# Mutations at the interface between a minibinder and CsgE

The binder covered a surface of CsgE, a curli production assembly/transport component, where a set of strands runs beside a helix. The strands offered aromatic and aliphatic side chains, while the helix mixed hydrophobic residues with charged ones. The 70-residue minibinder met this surface with two helices. All structures and binding changes described here were computed, and none was observed experimentally.

Target sequence: MKLLGFFLGIFVSLNCLPQELSRLLLDQTKTRLGREFYETFSSLWEFPPGSEFNITVSELTDPRTGTQIYIYVDDTLVYGTLLRPRGEELGEKAEEAIERVLRYLLLKQEEEKALGHTFL

Starting binder: HSKEEKRAALRLIASELLGAFLDAAEEAVAEFRKEFGPSEEEVEEFKAGLKKGYKGLYRSLNEIIEEALQ

Predicted starting complex, target first:
């Protein structure tokens, strides 16, 4: 029965996804300036042990408004900023973004393996 | 005046409001610890409520932004 094998394959694949869907730092930047921000943020960011979340670096660039960067923890907005055209403040902005993420994470006890139960 | 320009501006304002929420939440946790002497479990329950509040605020701001862009 090929249908059963197909669903079994989907089921096995879905069981592997949780590991790939956590502790990812996702680059959704589009321009060189946005990618430079991503690289700066990425060089400074370290996931706490046992983290169960992903971070997404997103960009909106428009000729009139410039390059805007947004940081999401999973699907929740945590930080937004407008970058200067030459990128003079990327290090400062990246540090601000990191601080904001850490402050957001402090609102909840670390969700990673406090008892190890979800990561067996 | 495009919708994307308006959305971007409103989202930056939303980011500032969410930051102000974090400022207030941190002060609330500090006051809770100081005035009530709670256990760490009680503090974590209080923080969990604040995080739910943050996510609720974010959801409401998104709805307000999209309504404003109609």
């Amino acid at each position: 029965m090929k249908l059963l094998g197909f669903f079994l394959g989907i089921f096995v694949s879905l069981n592997c996804l949780p590991q790939e869907l956590s502790r990812l730092l996702l680059d959704q930047t589009k321009t060189r300036l946005g990618r430079e921000f991503y690289e700066t943020f990425s060089s400074l960011w370290e996931f706490p042990p046992g983290s169960e979340f992903n971070i997404t670096v997103s960009e909106l660039t428009d000729p009139r408004t410039g390059t805007q960067i947004y940081i999401y923890v999973d699907d929740t907005l945590v930080y937004g900023t407008l970058l200067r055209p030459r990128g003079e403040e990327l290090g400062e902005k990246a540090e601000e973004a990191i601080e904001r993420v850490l402050r957001y994470l402090l609102l909840k006890q670390e969700e990673e393996k406090a008892l190890g139960h979800t990561f067996l | 005046h495009s919708k994307e320009e308006k959305r971007a501006a409103l989202r930056l304002i939303a980011s500032e409001l969410l930051g102000a929420f974090l400022d207030a939440a941190e002060e609330a946790v500090a006051e809770f610890r100081k005035e009530f002497g709670p256990s760490e479990e009680e503090v974590e329950e209080f923080k969990a409520g604040l995080k739910k509040g943050y996510k609720g605020l974010y959801r409401s701001l998104n709805e307000i932004i999209e309504e404003a862009l109609q």

Each trial mutated the working design, meaning the best binder so far, and mutations were carried forward only if they improved the prediction.

## Trial 1

Engineered into the starting design, L18→I and L50→F greatly loosened predicted binding. L18 had rested against target L77, and L50 had grazed target L107. The binder shifted pose, and neither replacement kept a steady contact. Both were still hydrophobic, which suggested a problem of shape.

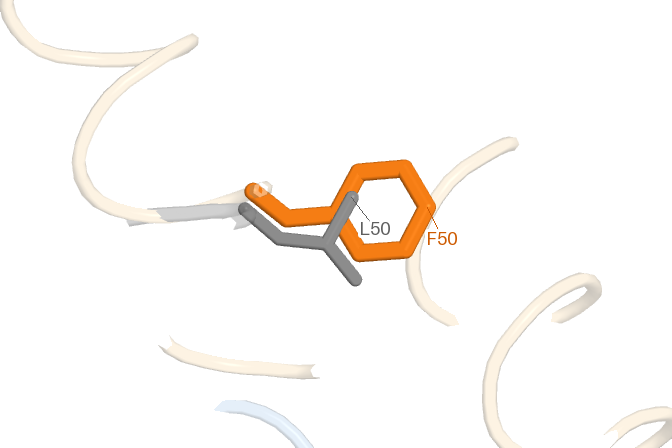
L50→F, with the old binder overlaid on the new pose, the old side chain gray and the new orange; target residues, blue in other close-ups, are too distant to appear. In every panel, a dashed line is a polar contact in that particular model; a bond that most other predictions lack is treated as absent in the text.

## Trial 2

Relative to the working design, S15→T and Y54→F made the modelled interaction far weaker. The backbone of S15 had hydrogen-bonded to target R100, while Y54 had packed against target T76 and Y104 and bonded to the L77 backbone. No reliable pose emerged, possibly because phenylalanine lacks the hydroxyl for that last bond.

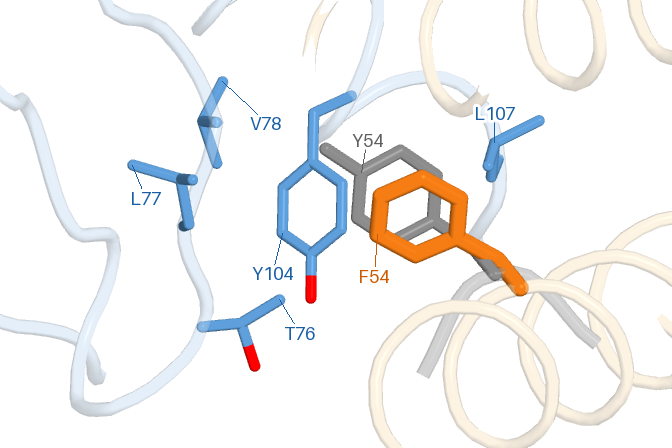
Y54→F, overlaid on the earlier pose beside target T76, L77 and Y104.

## Trial 3

Swapping in E44→L and K51→G, both in helix 2, left a stronger predicted binder. E44 had only brushed target K108 and Q109, whereas L44 lay against E110 and K113. G51 gave up the lysine's packing with target Y104, L107 and K108.

Elsewhere, binder K47 and A48 gained contacts with target E110 and E111, respectively, while binder L22 lost those with Y104 and L107. Removing an acid and a long side chain may have let helix 2 settle against this acidic stretch of the target. Both mutations were carried forward.

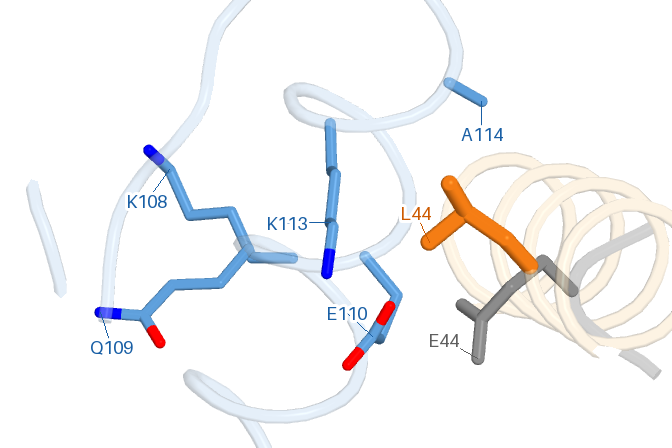
E44→L with target K108, Q109, E110 and K113.

## Trial 4

For R11→K, L22→K and K47→Y, predicted binding was sharply down. The original residues had leaned on target Y70, on R103, and on L107 and E110, respectively. The variant could not be placed with confidence. A lysine at 22 might have been repelled by target R103, although its effect was not isolated.

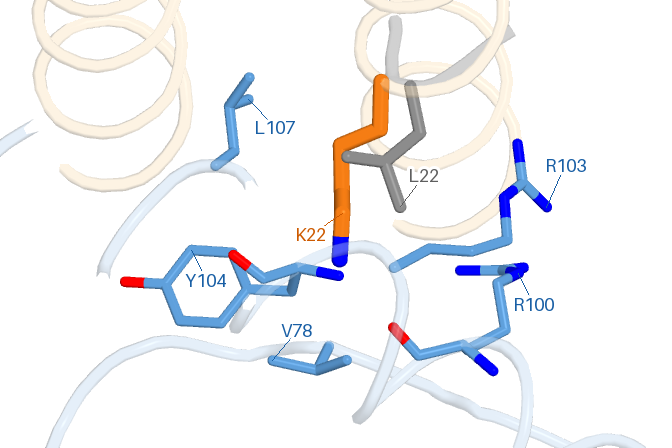
L22→K, overlaid on the earlier pose near target R100, R103 and Y104.

## Trial 5

Introduced into the working design, D23→Q and E45→F loosened computed binding. The salt bridge from D23 to target R103 became a hydrogen bond, plausibly a poorer match for a positive charge. F45 lost the glutamate's slight touch on target A114. Binder L22 regained target Y104, but binder A8 parted from L60.

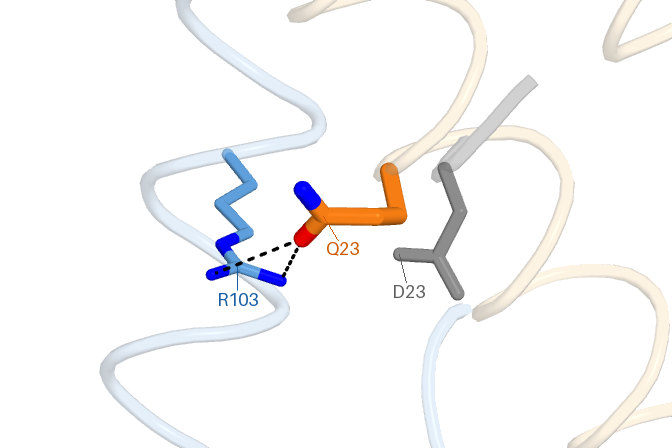
D23→Q facing target R103.

## Trial 6

Compared with the working design, E5→M and E26→S made the predicted interaction much weaker. Methionine removed a like charge near target D62, but serine could not reproduce the salt bridge from E26 to target R103. That loss may have outweighed any relief, though no dependable pose was available to show it.

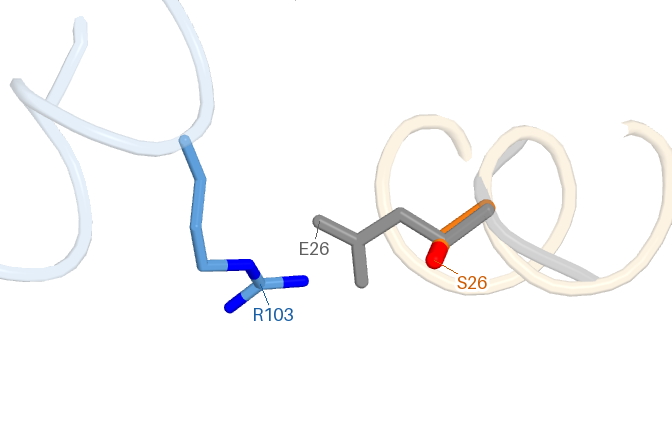
E26→S, overlaid on the earlier pose beside target R103.

## Trial 7

Substituting H1→W, D23→Y and Y54→I produced a far weaker predicted binder, with an uncertain pose. H1 had scarcely reached target R64. The likelier costs were the charge that paired D23 with target R103, and the ring and hydroxyl that held Y54 against target T76, Y104 and L77.

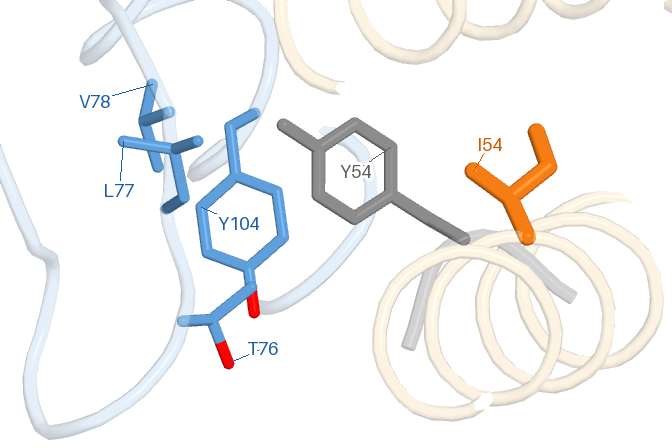
Y54→I, overlaid on the earlier pose with target T76, L77 and Y104.

## Trial 8

With E5→A, S15→V and K55→R, computed binding was up. A5 removed the negative charge near target D62. V15 kept the backbone hydrogen bond to target R100 and added packing against L77, Y79 and G80, a strand patch suited to a small hydrophobic group.

In helix 2, K55 had made only glancing contacts, whereas R55 hydrogen-bonded to target Y104 and formed a salt bridge with E111. Any of these changes could have contributed, and all three entered the working design.

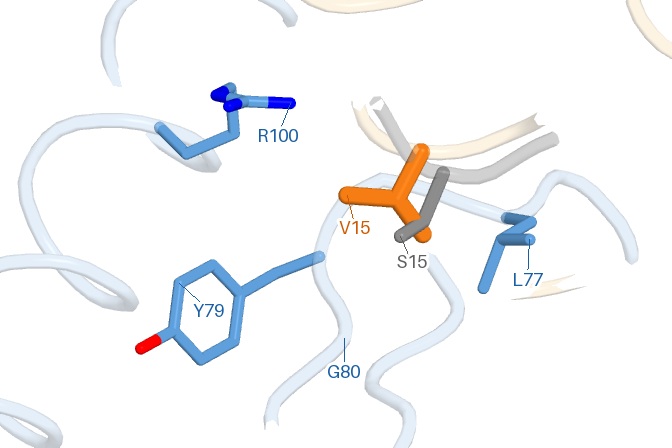
S15→V with target L77, Y79, G80 and R100.

## Trial 9

Built into the working design, G51→P and K52→R severely loosened predicted binding. G51 had skimmed target L107 and E111, and K52 had rested on E111. No convincing pose was found. Proline may have distorted helix 2, since it lacks the backbone hydrogen that helical bonding uses.

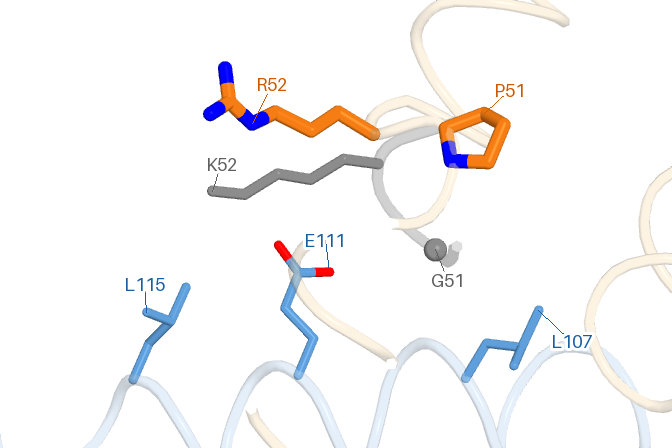
G51→P and K52→R, overlaid on the earlier pose near target L107, E111 and L115.

## Trial 10

Relative to the working design, A5→L and L18→Y made the computed interaction far weaker. L5 packed against target D62, and Y18, like the leucine, only grazed target L77 and R100.

In helix 2, Y58 gained hydrogen bonds to the target backbone at D75 and L77, but Y54 lost its T76 contact and L77 bond, and K47 left target L107. The bulkier side chains may have disturbed the seating of that helix.

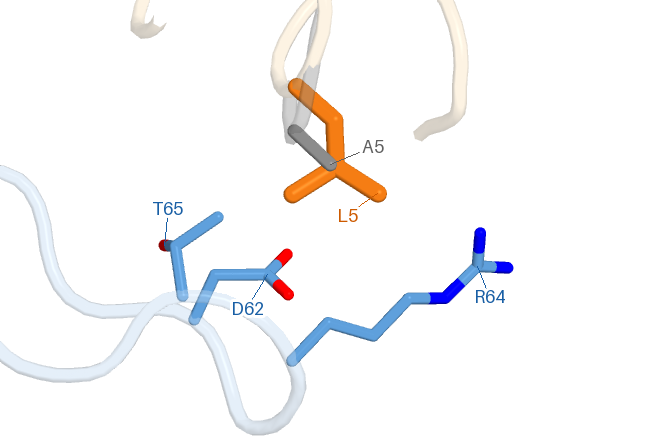
A5→L near target D62, R64 and T65.

## Trial 11

Swapping in H1→F, R11→G and L50→M left an about equally good predicted binder. F1 still brushed target R64, and M50 retained the hydrophobic contact with target L107. G11 gave up packing with target Y70, perhaps offset by binder V15 reaching Y70 and binder R7 reaching L60. L12 lost target G80, and V15 lost its bond to target R100. The mutations were not kept.

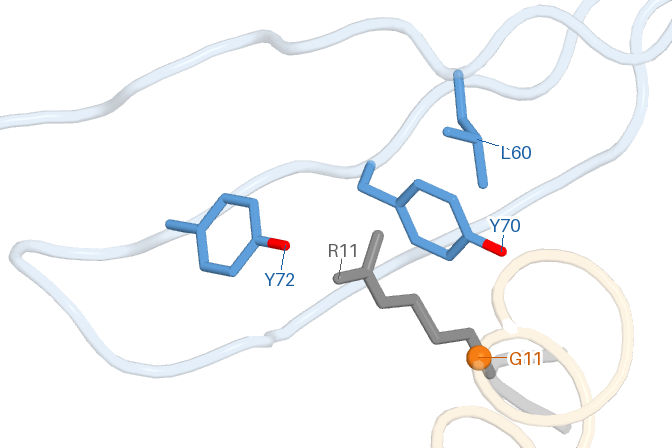
R11→G near target L60, Y70 and Y72.

## Trial 12

For L12→M, L18→E and L22→P, predicted binding was steeply down, and the pose was unresolved. L12 had covered target Q68, G80 and T81, L18 had lightly touched target L77 and R100, and L22 had lain along target R100 and R103. A new charge and a proline could both have destabilized helix 1.

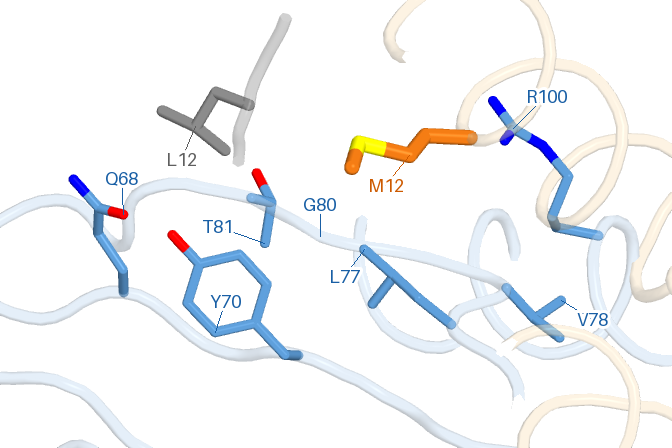
L12→M, overlaid on the earlier pose with target Q68, G80 and T81.

## Trial 13

Engineered into the working design, E26→W and K52→N loosened modelled binding. W26 packed against target R103, L106 and L107 and bonded to the R103 backbone, but the salt bridge was gone. The shorter N52 hardly reached target E111. Binder L22 gained target Y104, while V15 lost its bond to target R100. The added packing apparently did not repay these losses.

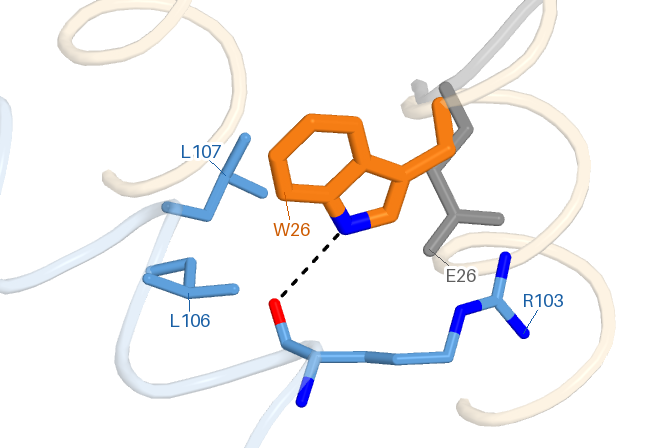
E26→W against target R103, L106 and L107.

## Trial 14

Against the working design, L12→N, L22→Y and E45→L made the predicted interaction much weaker, with no trustworthy pose. E45 had been marginal, just reaching target A114. More plausible causes were a polar residue where L12 had met the target strands, or a bulky ring where L22 had fitted against target R100 and R103.

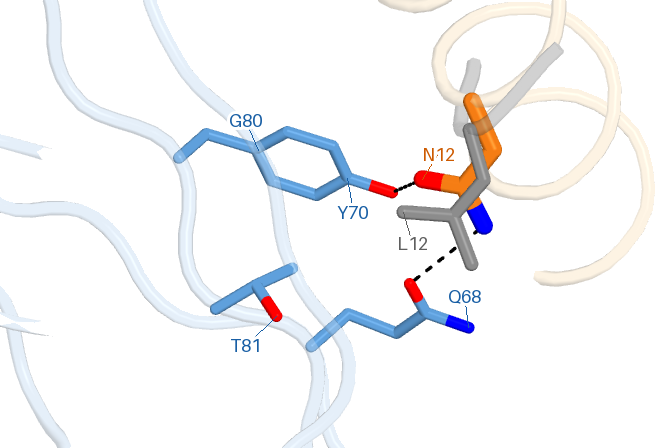
L12→N with target Q68, Y70, G80 and T81.

## Trial 15

Introducing S2→A, L12→M and Y58→R gave a far weaker predicted binder that could not be placed reliably. S2 had only skirted target D62, whereas L12 had packed against target Q68, G80 and T81, and Y58 against target T76 and L77. Flexible methionine and charged arginine may have fitted these strands less well.

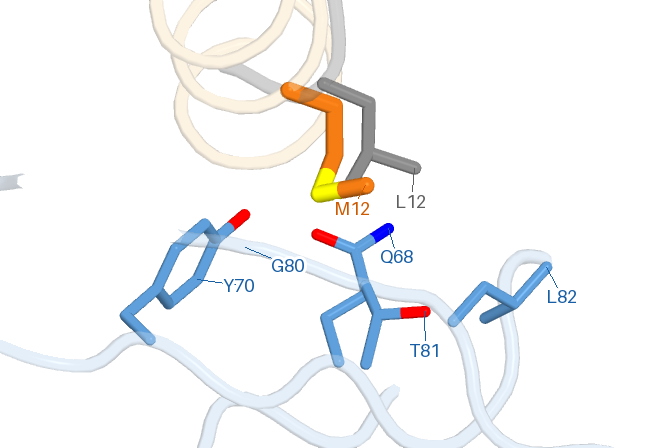
L12→M with target Q68, Y70, G80, T81 and L82.

## Trial 16

With V15→Q and Y54→M, computed binding was far down and the pose was uncertain. Glutamine brought a longer, polar group to the valine's patch on target L77, Y79 and G80. Methionine offered neither a ring for target T76 and Y104 nor a hydroxyl for the L77 backbone. Either could have explained the decline.

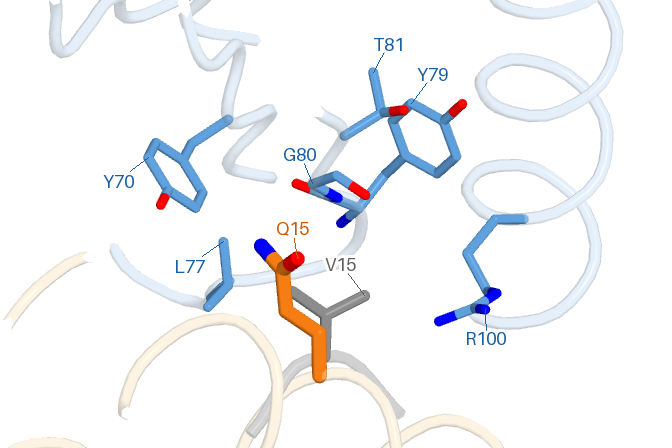
V15→Q, overlaid on the earlier pose near target L77, Y79, G80 and R100.

## Trial 17

Placed in the working design, L22→V, L50→T and Y58→R greatly loosened predicted binding. The original residues had covered target R100 and R103, L107, and T76 and L77, respectively. No credible pose remained, perhaps because shortening both leucines and removing the ring thinned the packing across the site.

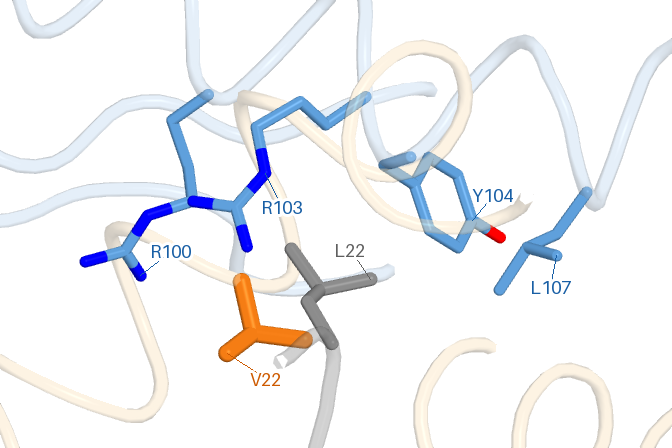
L22→V, overlaid on the earlier pose near target R100, R103, Y104 and L107.

## The final design and what the predictions favored

The best design came from trial 8 and carried E5→A, S15→V, E44→L, K51→G and K55→R. It was predicted to bind far better than the starting design, with a confidently modelled interface.

Final binder: HSKEAKRAALRLIAVELLGAFLDAAEEAVAEFRKEFGPSEEEVLEFKAGLGKGYRGLYRSLNEIIEEALQ

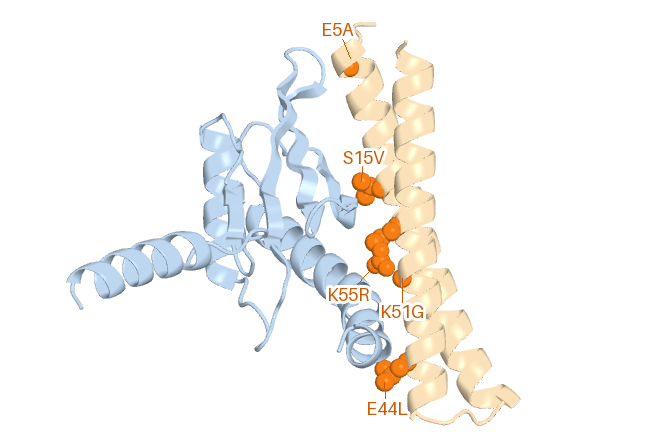
The final complex, with the target pale blue, the binder pale orange and side chains that differ from the start as orange spheres.

On the target strands, the predictions favored aliphatic binder residues at 12 and 15 and tyrosines at 54 and 58, with Y54 bonding to the target L77 backbone. Along the target helix, they favored acids at 23 and 26 for R103, leucine at 22 against R100 and R103, and leucine or methionine at 50 against L107. Binder L44, K47, A48, K52 and R55 engaged the region around target E110 and E111, accompanied by glycine at 51. A small neutral residue at 5 avoided a like charge beside target D62.

The predictions disfavored variants that neutralized the acids facing target R103, replaced either tyrosine, altered the leucines at 12, 18 or 22, or put proline within a helix. Because every trial combined mutations, these preferences for individual positions remained inferences.